Substitutions in a minibinder against thioredoxin

The target is thioredoxin from Gammaproteobacteria.

Target sequence: MGIDGERYISGDNMKSLLKFEADWCGPCQQLKPIVKQHISDHPDVVLDTVNVDDPQRADLVVEHGVRAIPTLVLLEDGEVKARHQSTLPAPQLDVFVSQ

Starting binder sequence: GEEEEEEEDDEEFIELLKEFAKELKENGLEWLVELLLEFLKRGKSREYIVYILAIHLDDEDAEAFWDEAEERGMSPKEMLKALRRIWREKAKKG

Here is the predicted structure of the unmutated complex.
Amino acid sequence: MGIDGERYISGDNMKSLLKFEADWCGPCQQLKPIVKQHISDHPDVVLDTVNVDDPQRADLVVEHGVRAIPTLVLLEDGEVKARHQSTLPAPQLDVFVSQ
Amino acid sequence: GEEEEEEEDDEEFIELLKEFAKELKENGLEWLVELLLEFLKRGKSREYIVYILAIHLDDEDAEAFWDEAEERGMSPKEMLKALRRIWREKAKKG
Repeated sequence: MGIDGERYISGDNMKSLLKFEADWCGPCQQLKPIVKQHISDHPDVVLDTVNVDDPQRADLVVEHGVRAIPTLVLLEDGEVKARHQSTLPAPQLDVFVSQ
Repeated sequence: GEEEEEEEDDEEFIELLKEFAKELKENGLEWLVELLLEFLKRGKSREYIVYILAIHLDDEDAEAFWDEAEERGMSPKEMLKALRRIWREKAKKG
């Protein structure tokens, strides 16, 4: 039974979006407001932003085979569902996250 | 055998990295050298060092680098040599 029905639709699907970026990355700056708006519109999606220049998080770069930024990795219940390299417009982000 | 070979590769990798870092500093990329030093202080492998250098390339250069590295089965030392070459070419344009 849901503790707070308003917090969770069902609690069965945990979608996470890993966003790999860096401060010096121009396309990353373009993607930032797009992702921020998507997360605002879809509170069931958890955003984890990974700065590739952060030594504490850099192991994730290798773990997920990230070779270019920005890169988005869609996780559902802890499993990789999809990956996308480079920036993308909001409609394409909606399609990507809906997988 | 393998232990001696690894120690020689580590020494060669470190010497190459030192020369590369000097070149990076001379070209205004001291911030990248500081990042690499932080990774080394944290005990990150030679592979992580290579990944960080590669991800700071332009997308086209990074893609070409990884395609070549995979095709040739490059070692971390070989990858560092290739990265140094790419950065040297970028510096020549200045």

All structures and effects on binding described here are computed estimates, presumably reasonable but not measured.

In round 1, the binder variant W31A/L35Y is a predicted loss for binding. In the starting design, these helix 2 residues rest against target W24 and D53, respectively. The variant cannot be placed reliably on the target, so it is unclear whether removing one ring or adding the other is responsible. The starting design remains the current lead.

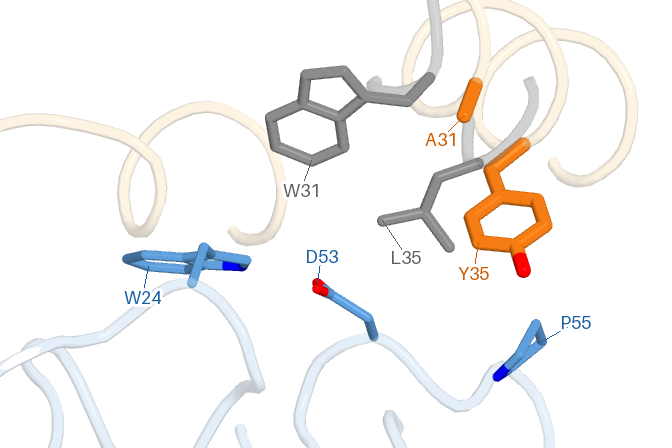
W31A/L35Y is overlaid on the earlier pose, with old side chains in gray, new ones in orange, and target W24, D53 and P55 in blue. These views use one predicted model apiece and draw its polar contacts as dashes; the description keeps to bonds found in a majority of the models.

Round 2 tests E34K/Y51R/P76F, predicted to be a far better binder. On helix 3, binder Y51 lay against target V62, whereas R51 hydrogen-bonds to the backbone of target G65 and V66, despite the like charge of target R67 nearby. Binder K44 and E47 gain contacts with target A58 and V62, and binder Y48 bonds to the target V52 backbone. Binder positions 34 and 76 make no steady contact, so the arginine is the likeliest cause, though it is not isolated. All three substitutions are carried forward.

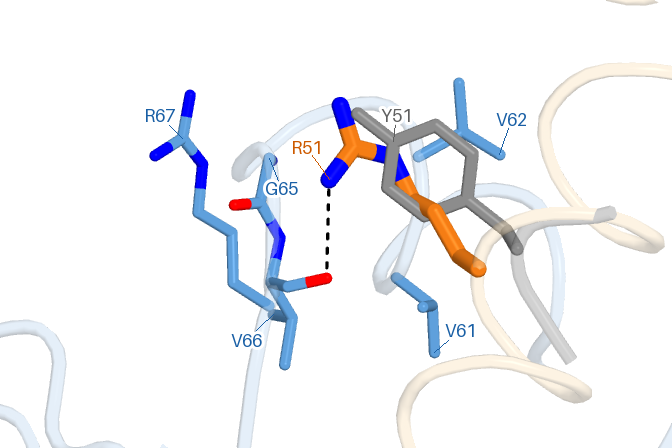
Y51R is shown with target V62, G65, V66 and R67.

What R51A/W66Y/E70P does in round 3 is sharply reduce predicted binding. Alanine cannot make the side-chain hydrogen bonds of binder R51, and proline removes the salt bridge from binder E70 to target R67 and may distort helix 4. Binder W66 also lay against that arginine. No dependable pose emerges to separate these effects.

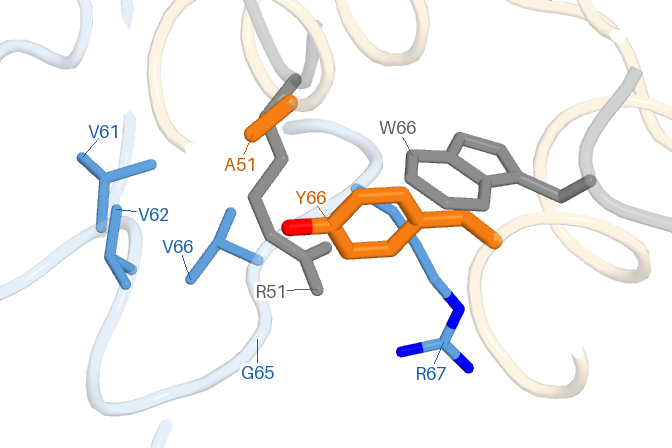
R51A and W66Y are shown with target V62, G65, V66 and R67.

In round 4, Y48L/R51Q/W66D is modelled as strongly affinity-reducing. Binder L48 touches only target V62, losing the tyrosine's hydrogen bond and its packing with target A58 and V61. Binder Q51 bonds to the backbone of target V61 instead of G65 and V66. Binder D66 forms a salt bridge with target R67, but the one from binder E70 disappears.

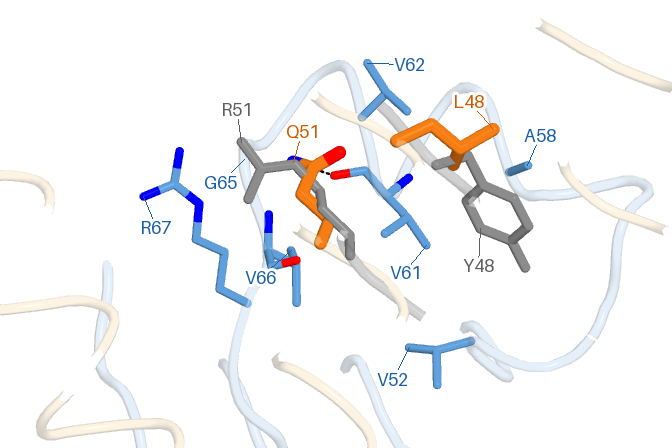
Y48L and R51Q are shown with target V52, A58, V61, V62 and G65.

Round 5 assesses H56K/W66Y, whose computed binding is much weaker than that of the current lead. Binder H56, on helix 3, hydrogen-bonds to target W24 and D53 and lies against the tryptophan. A flexible lysine probably cannot reproduce this arrangement, although the variant has no reliable pose and W66Y may contribute.

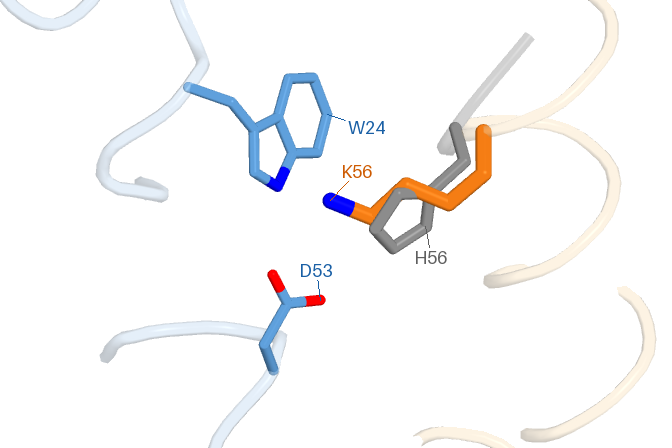
H56K is overlaid on the earlier pose beside target W24 and D53.

The R42V/I55T/E70W variant of round 6 is predicted to bind far less avidly than the current lead. Binder I55 sits against a nonpolar patch of target W24, V52 and I69, which would plausibly suit the smaller, polar threonine less well. The acid at binder position 70 is also lost, and binder R42, which touched target P55, is shortened. The new contacts cannot be established.

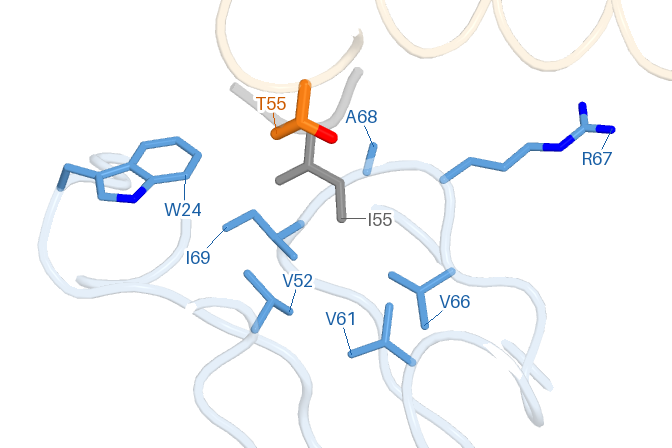
I55T is overlaid on the earlier pose near target W24, V52 and I69.

In round 7, R42K/Y48W/I52V is an expected loss for binding. The binder adopts a different pose, in which its W48 and V52 both meet target W24 and its K42 has no stable partner. Tryptophan lacks the hydroxyl that suits a bond to the target V52 backbone, which may help explain the shift.

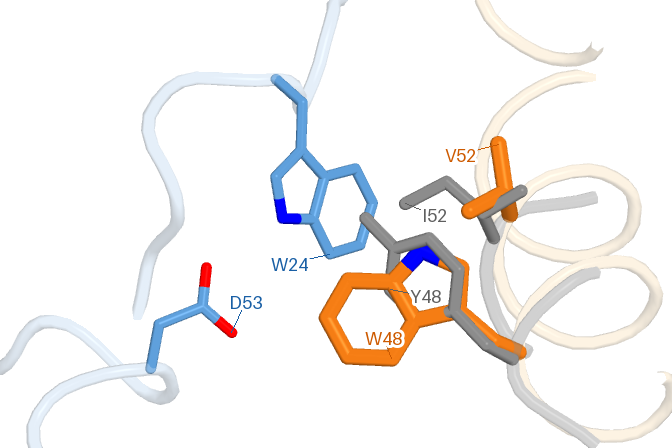
Y48W and I52V are shown near target W24 and D53, with the old binder overlaid on the new pose.

Round 8 tests L35H/H56L/W66E, modelled as a far worse binder. Leucine cannot supply the hydrogen bonds of binder H56, and glutamate removes the broad ring that lay against target R67. Binder L35, beside target D53, changes too, and without a trustworthy pose the loss cannot be apportioned.

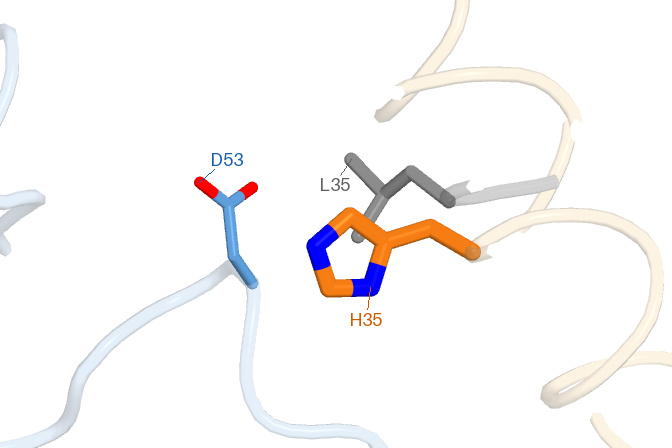
L35H is overlaid on the earlier pose beside target D53.

The predicted effect of F39R/I52V/E70A in round 9 is to reduce binding greatly. Binder F39, on helix 2, covered target D53 and P55, and binder I52 touched target V52. The variant trades a ring for a charge, trims a nonpolar side chain and removes an acidic partner of target R67. Its placement on the target is uncertain.

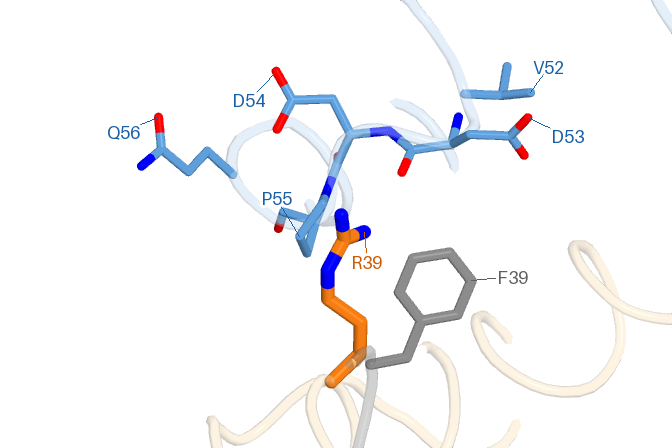
F39R is overlaid on the earlier pose near target D53, D54 and P55.

In round 10, I52L/E70H is computed to be strongly affinity-reducing. Leucine alters the branching of the side chain facing target V52, and histidine removes a negative charge facing target R67. No reliable pose results. Every variant so far without an acid at binder position 70 fares poorly, which suggests that the charge matters, although each carries other substitutions.

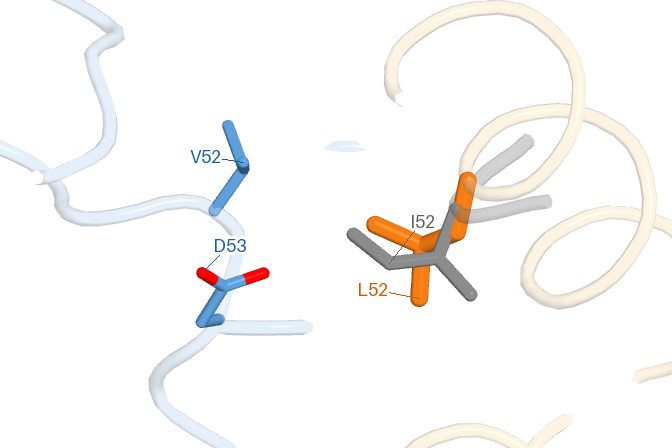
I52L is shown with target V52 and D53.

Round 11 assesses F39H/R51M, whose predicted binding is on par with that of the current lead. Binder M51 spreads across target V61, V62, G65 and V66, so nonpolar packing may compensate for the arginine's hydrogen bonds. Binder H39 keeps contact with target P55 but not D53, and binder H56 loses its bond to target W24. Neither substitution is retained.

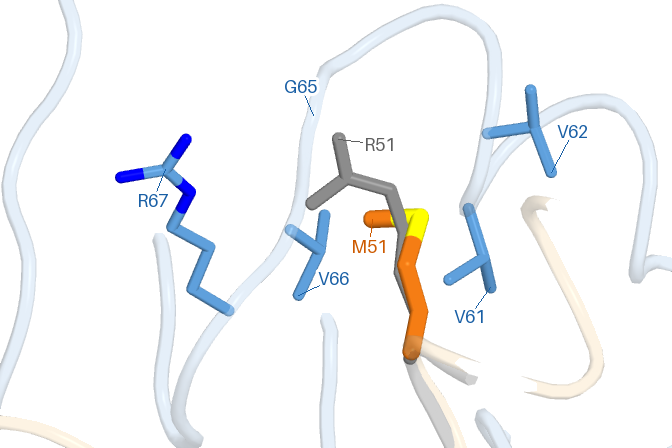
R51M is shown with target V61, V62, G65 and V66.

The L35N/R51N variant of round 12 is predicted to bind less avidly than the current lead. Binder N35 only grazes target D53, and binder N51 scarcely reaches target V61, V62 and V66. Asparagine appears too short to replace either arginine's bonds or methionine's packing.

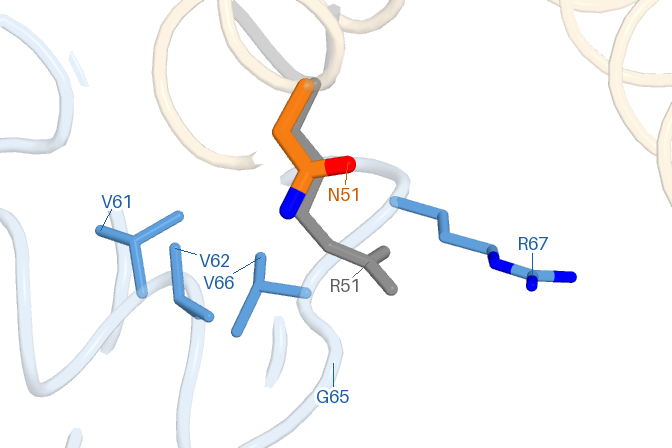
R51N is shown with target V61, V62 and V66.

In round 13, L35H/E70D is a predicted gain for binding. Binder D70 keeps the salt bridge to target R67 with a shorter side chain, while binder H35 leaves target D53 and just brushes P55. Binder R51 gains contact with target V61, and binder Y48 loses target V62. These small shifts do not clearly explain the gain. The variant becomes the current lead.

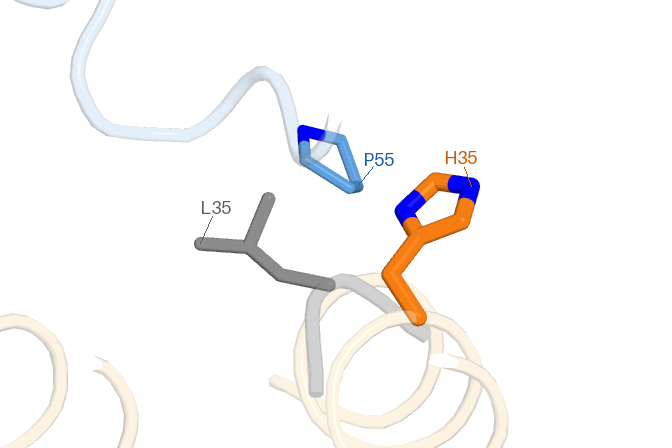
L35H is shown near target P55, with the old binder overlaid on the new pose.

Round 14 tests H35E/E47M, expected to be a worse binder. Binder position 35 still skims target P55, and binder position 47 still rests on target V62, so the contacts offer no explanation. One possibility is that the new glutamate is repelled by target D53 and D54.

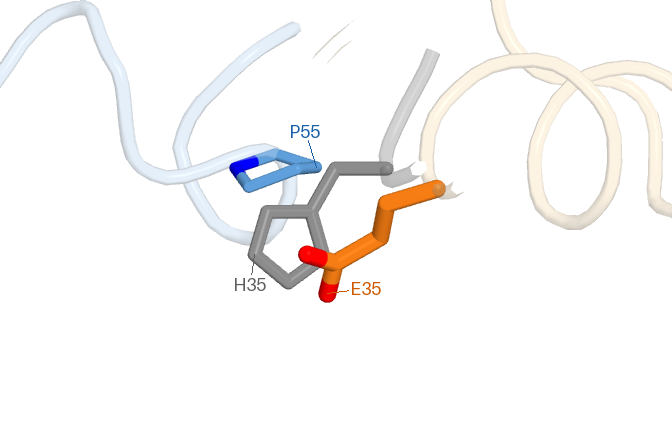
H35E is shown with target P55.

What H35L/A62G does in round 15 is leave predicted binding about where it was. Binder L35 regains target D53, binder Y48 regains target V62, and binder position 62 on helix 4 has no steady contact either way. Leucine and histidine thus seem similarly acceptable at binder position 35. The current lead is unchanged.

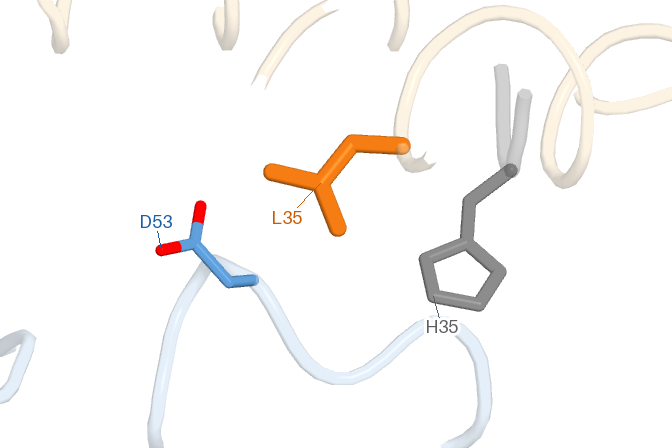
H35L is shown beside target D53, with the old binder overlaid on the new pose.

In round 16, E7P/W31D/R42L is modelled as affinity-enhancing. Binder R42 has no lasting contact in the current lead, whereas L42 settles against target P55, a reasonable match between nonpolar surfaces. Binder D31 gives up only a marginal contact with target D53, and binder loop position 7 has no steady partner. The leucine may account for the gain, but it is not tested alone. All three substitutions are kept.

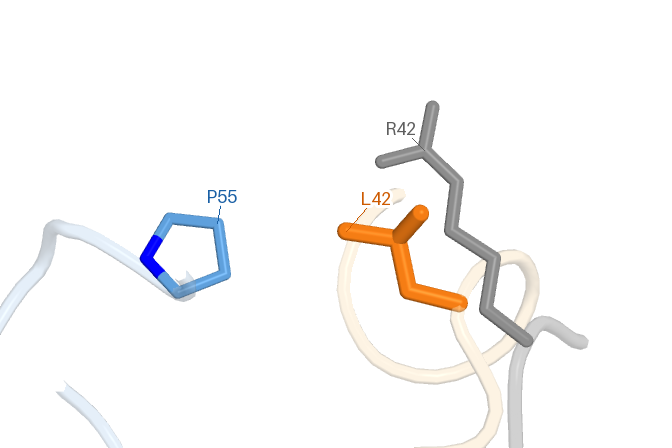
R42L is shown beside target P55, with the old binder overlaid on the new pose.

Round 17 assesses R51D/I55S, whose expected binding is much weaker than that of the current lead. Aspartate cannot donate hydrogen bonds to the backbone of target G65 and V66, and serine offers little nonpolar surface to target W24, V52 and I69. Either change could explain why no convincing complex is found.

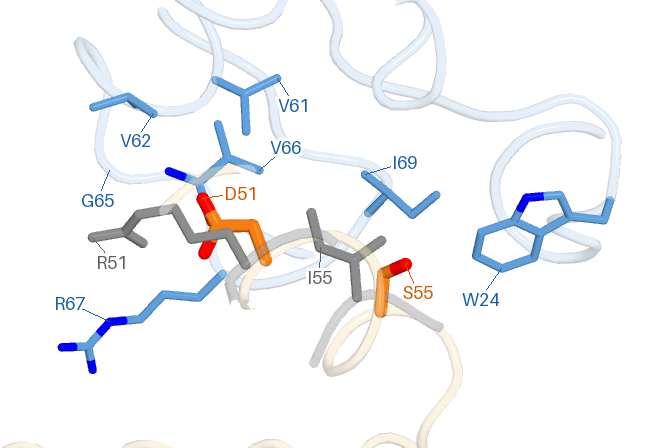
R51D/I55S is overlaid on the earlier pose near target W24, G65, V66 and I69.

The H35L/I52V variant of round 18 is predicted to bind more avidly than the current lead. Binder L35 lies against target D53, as H35 does by this stage, while binder V52 meets target V52 more lightly than isoleucine did. Binder Y48 gains a hydrogen bond to the target D54 backbone and contact with target P55, and binder K44 loses target A58. The smaller valine may let the tyrosine settle in this setting, although it also appeared in two poorer variants. Both substitutions are carried forward.

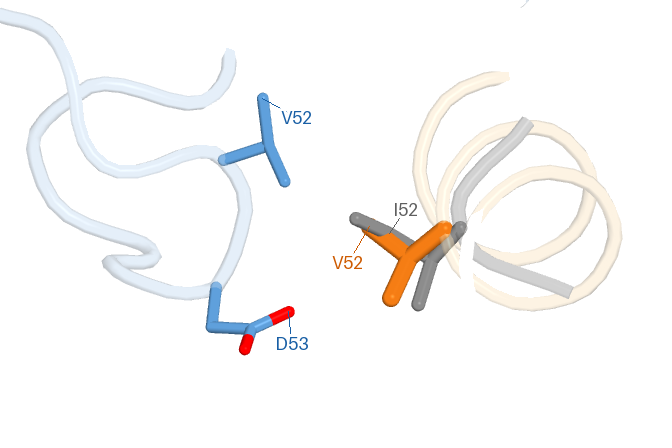
I52V is shown with target V52 and D53.

In round 19, K44R/R51P is a predicted loss for binding. Binder R44 preserves the loop's hydrogen bond to the target P55 backbone, but binder P51 loses the arginine's bonds and hardly reaches target V61 and V66. Binder Y48 loses its backbone bonds and binder E47 leaves target V62, perhaps because proline disturbs helix 3. New contacts with target Q56, A58 and D59 apparently do not compensate, and the variant is set aside.

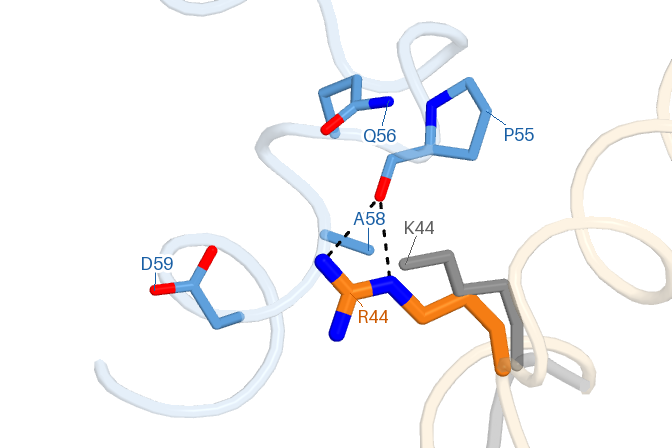
K44R is shown with target P55, Q56, A58 and D59.

The best design overall is that of round 18, which is predicted to bind far better than the starting design. It carries E7P/W31D/E34K/R42L/Y51R/I52V/E70D/P76F, with binder position 35 restored to leucine.

Final binder sequence: GEEEEEPEDDEEFIELLKEFAKELKENGLEDLVKLLLEFLKLGKSREYIVRVLAIHLDDEDAEAFWDEADERGMSFKEMLKALRRIWREKAKKG

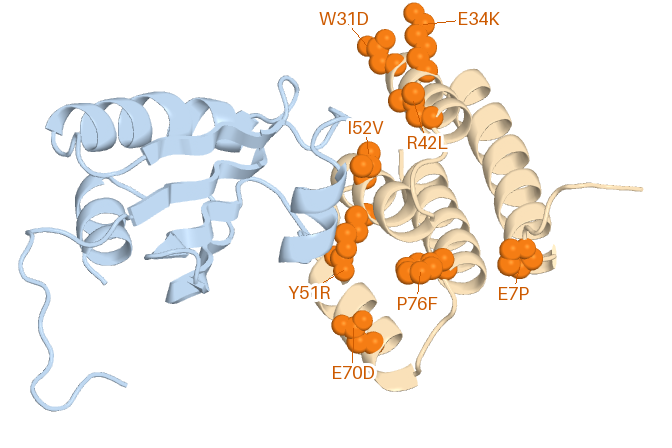
The final complex is shown with the target in pale blue, the binder in pale orange and side chains that differ from the start as orange spheres.

The predictions favor an interface centered on binder helix 3, although each preference is inferred from combined substitutions. Binder position 48 favors tyrosine, which bonds to the backbone of target V52 and D54 while covering target P55, A58 and V61. Binder position 51 favors a long side chain that reaches target G65 and V66, with arginine retained and methionine apparently tolerated. Isoleucine at binder position 55 suits target W24, V52 and I69, histidine at binder position 56 links target W24 and D53, and valine suffices at binder position 52.

On either side of that helix, the predictions favor nonpolar binder residues such as L35, F39 and L42 along the target's D53 to P55 loop, and binder W66 with an acid at position 70 against target R67, which also pairs with binder E63 and D67. They disfavor short side chains or proline at binder position 51, small polar residues at 55, replacement of binder Y48, H56 or W66, and loss of the negative charge at binder position 70.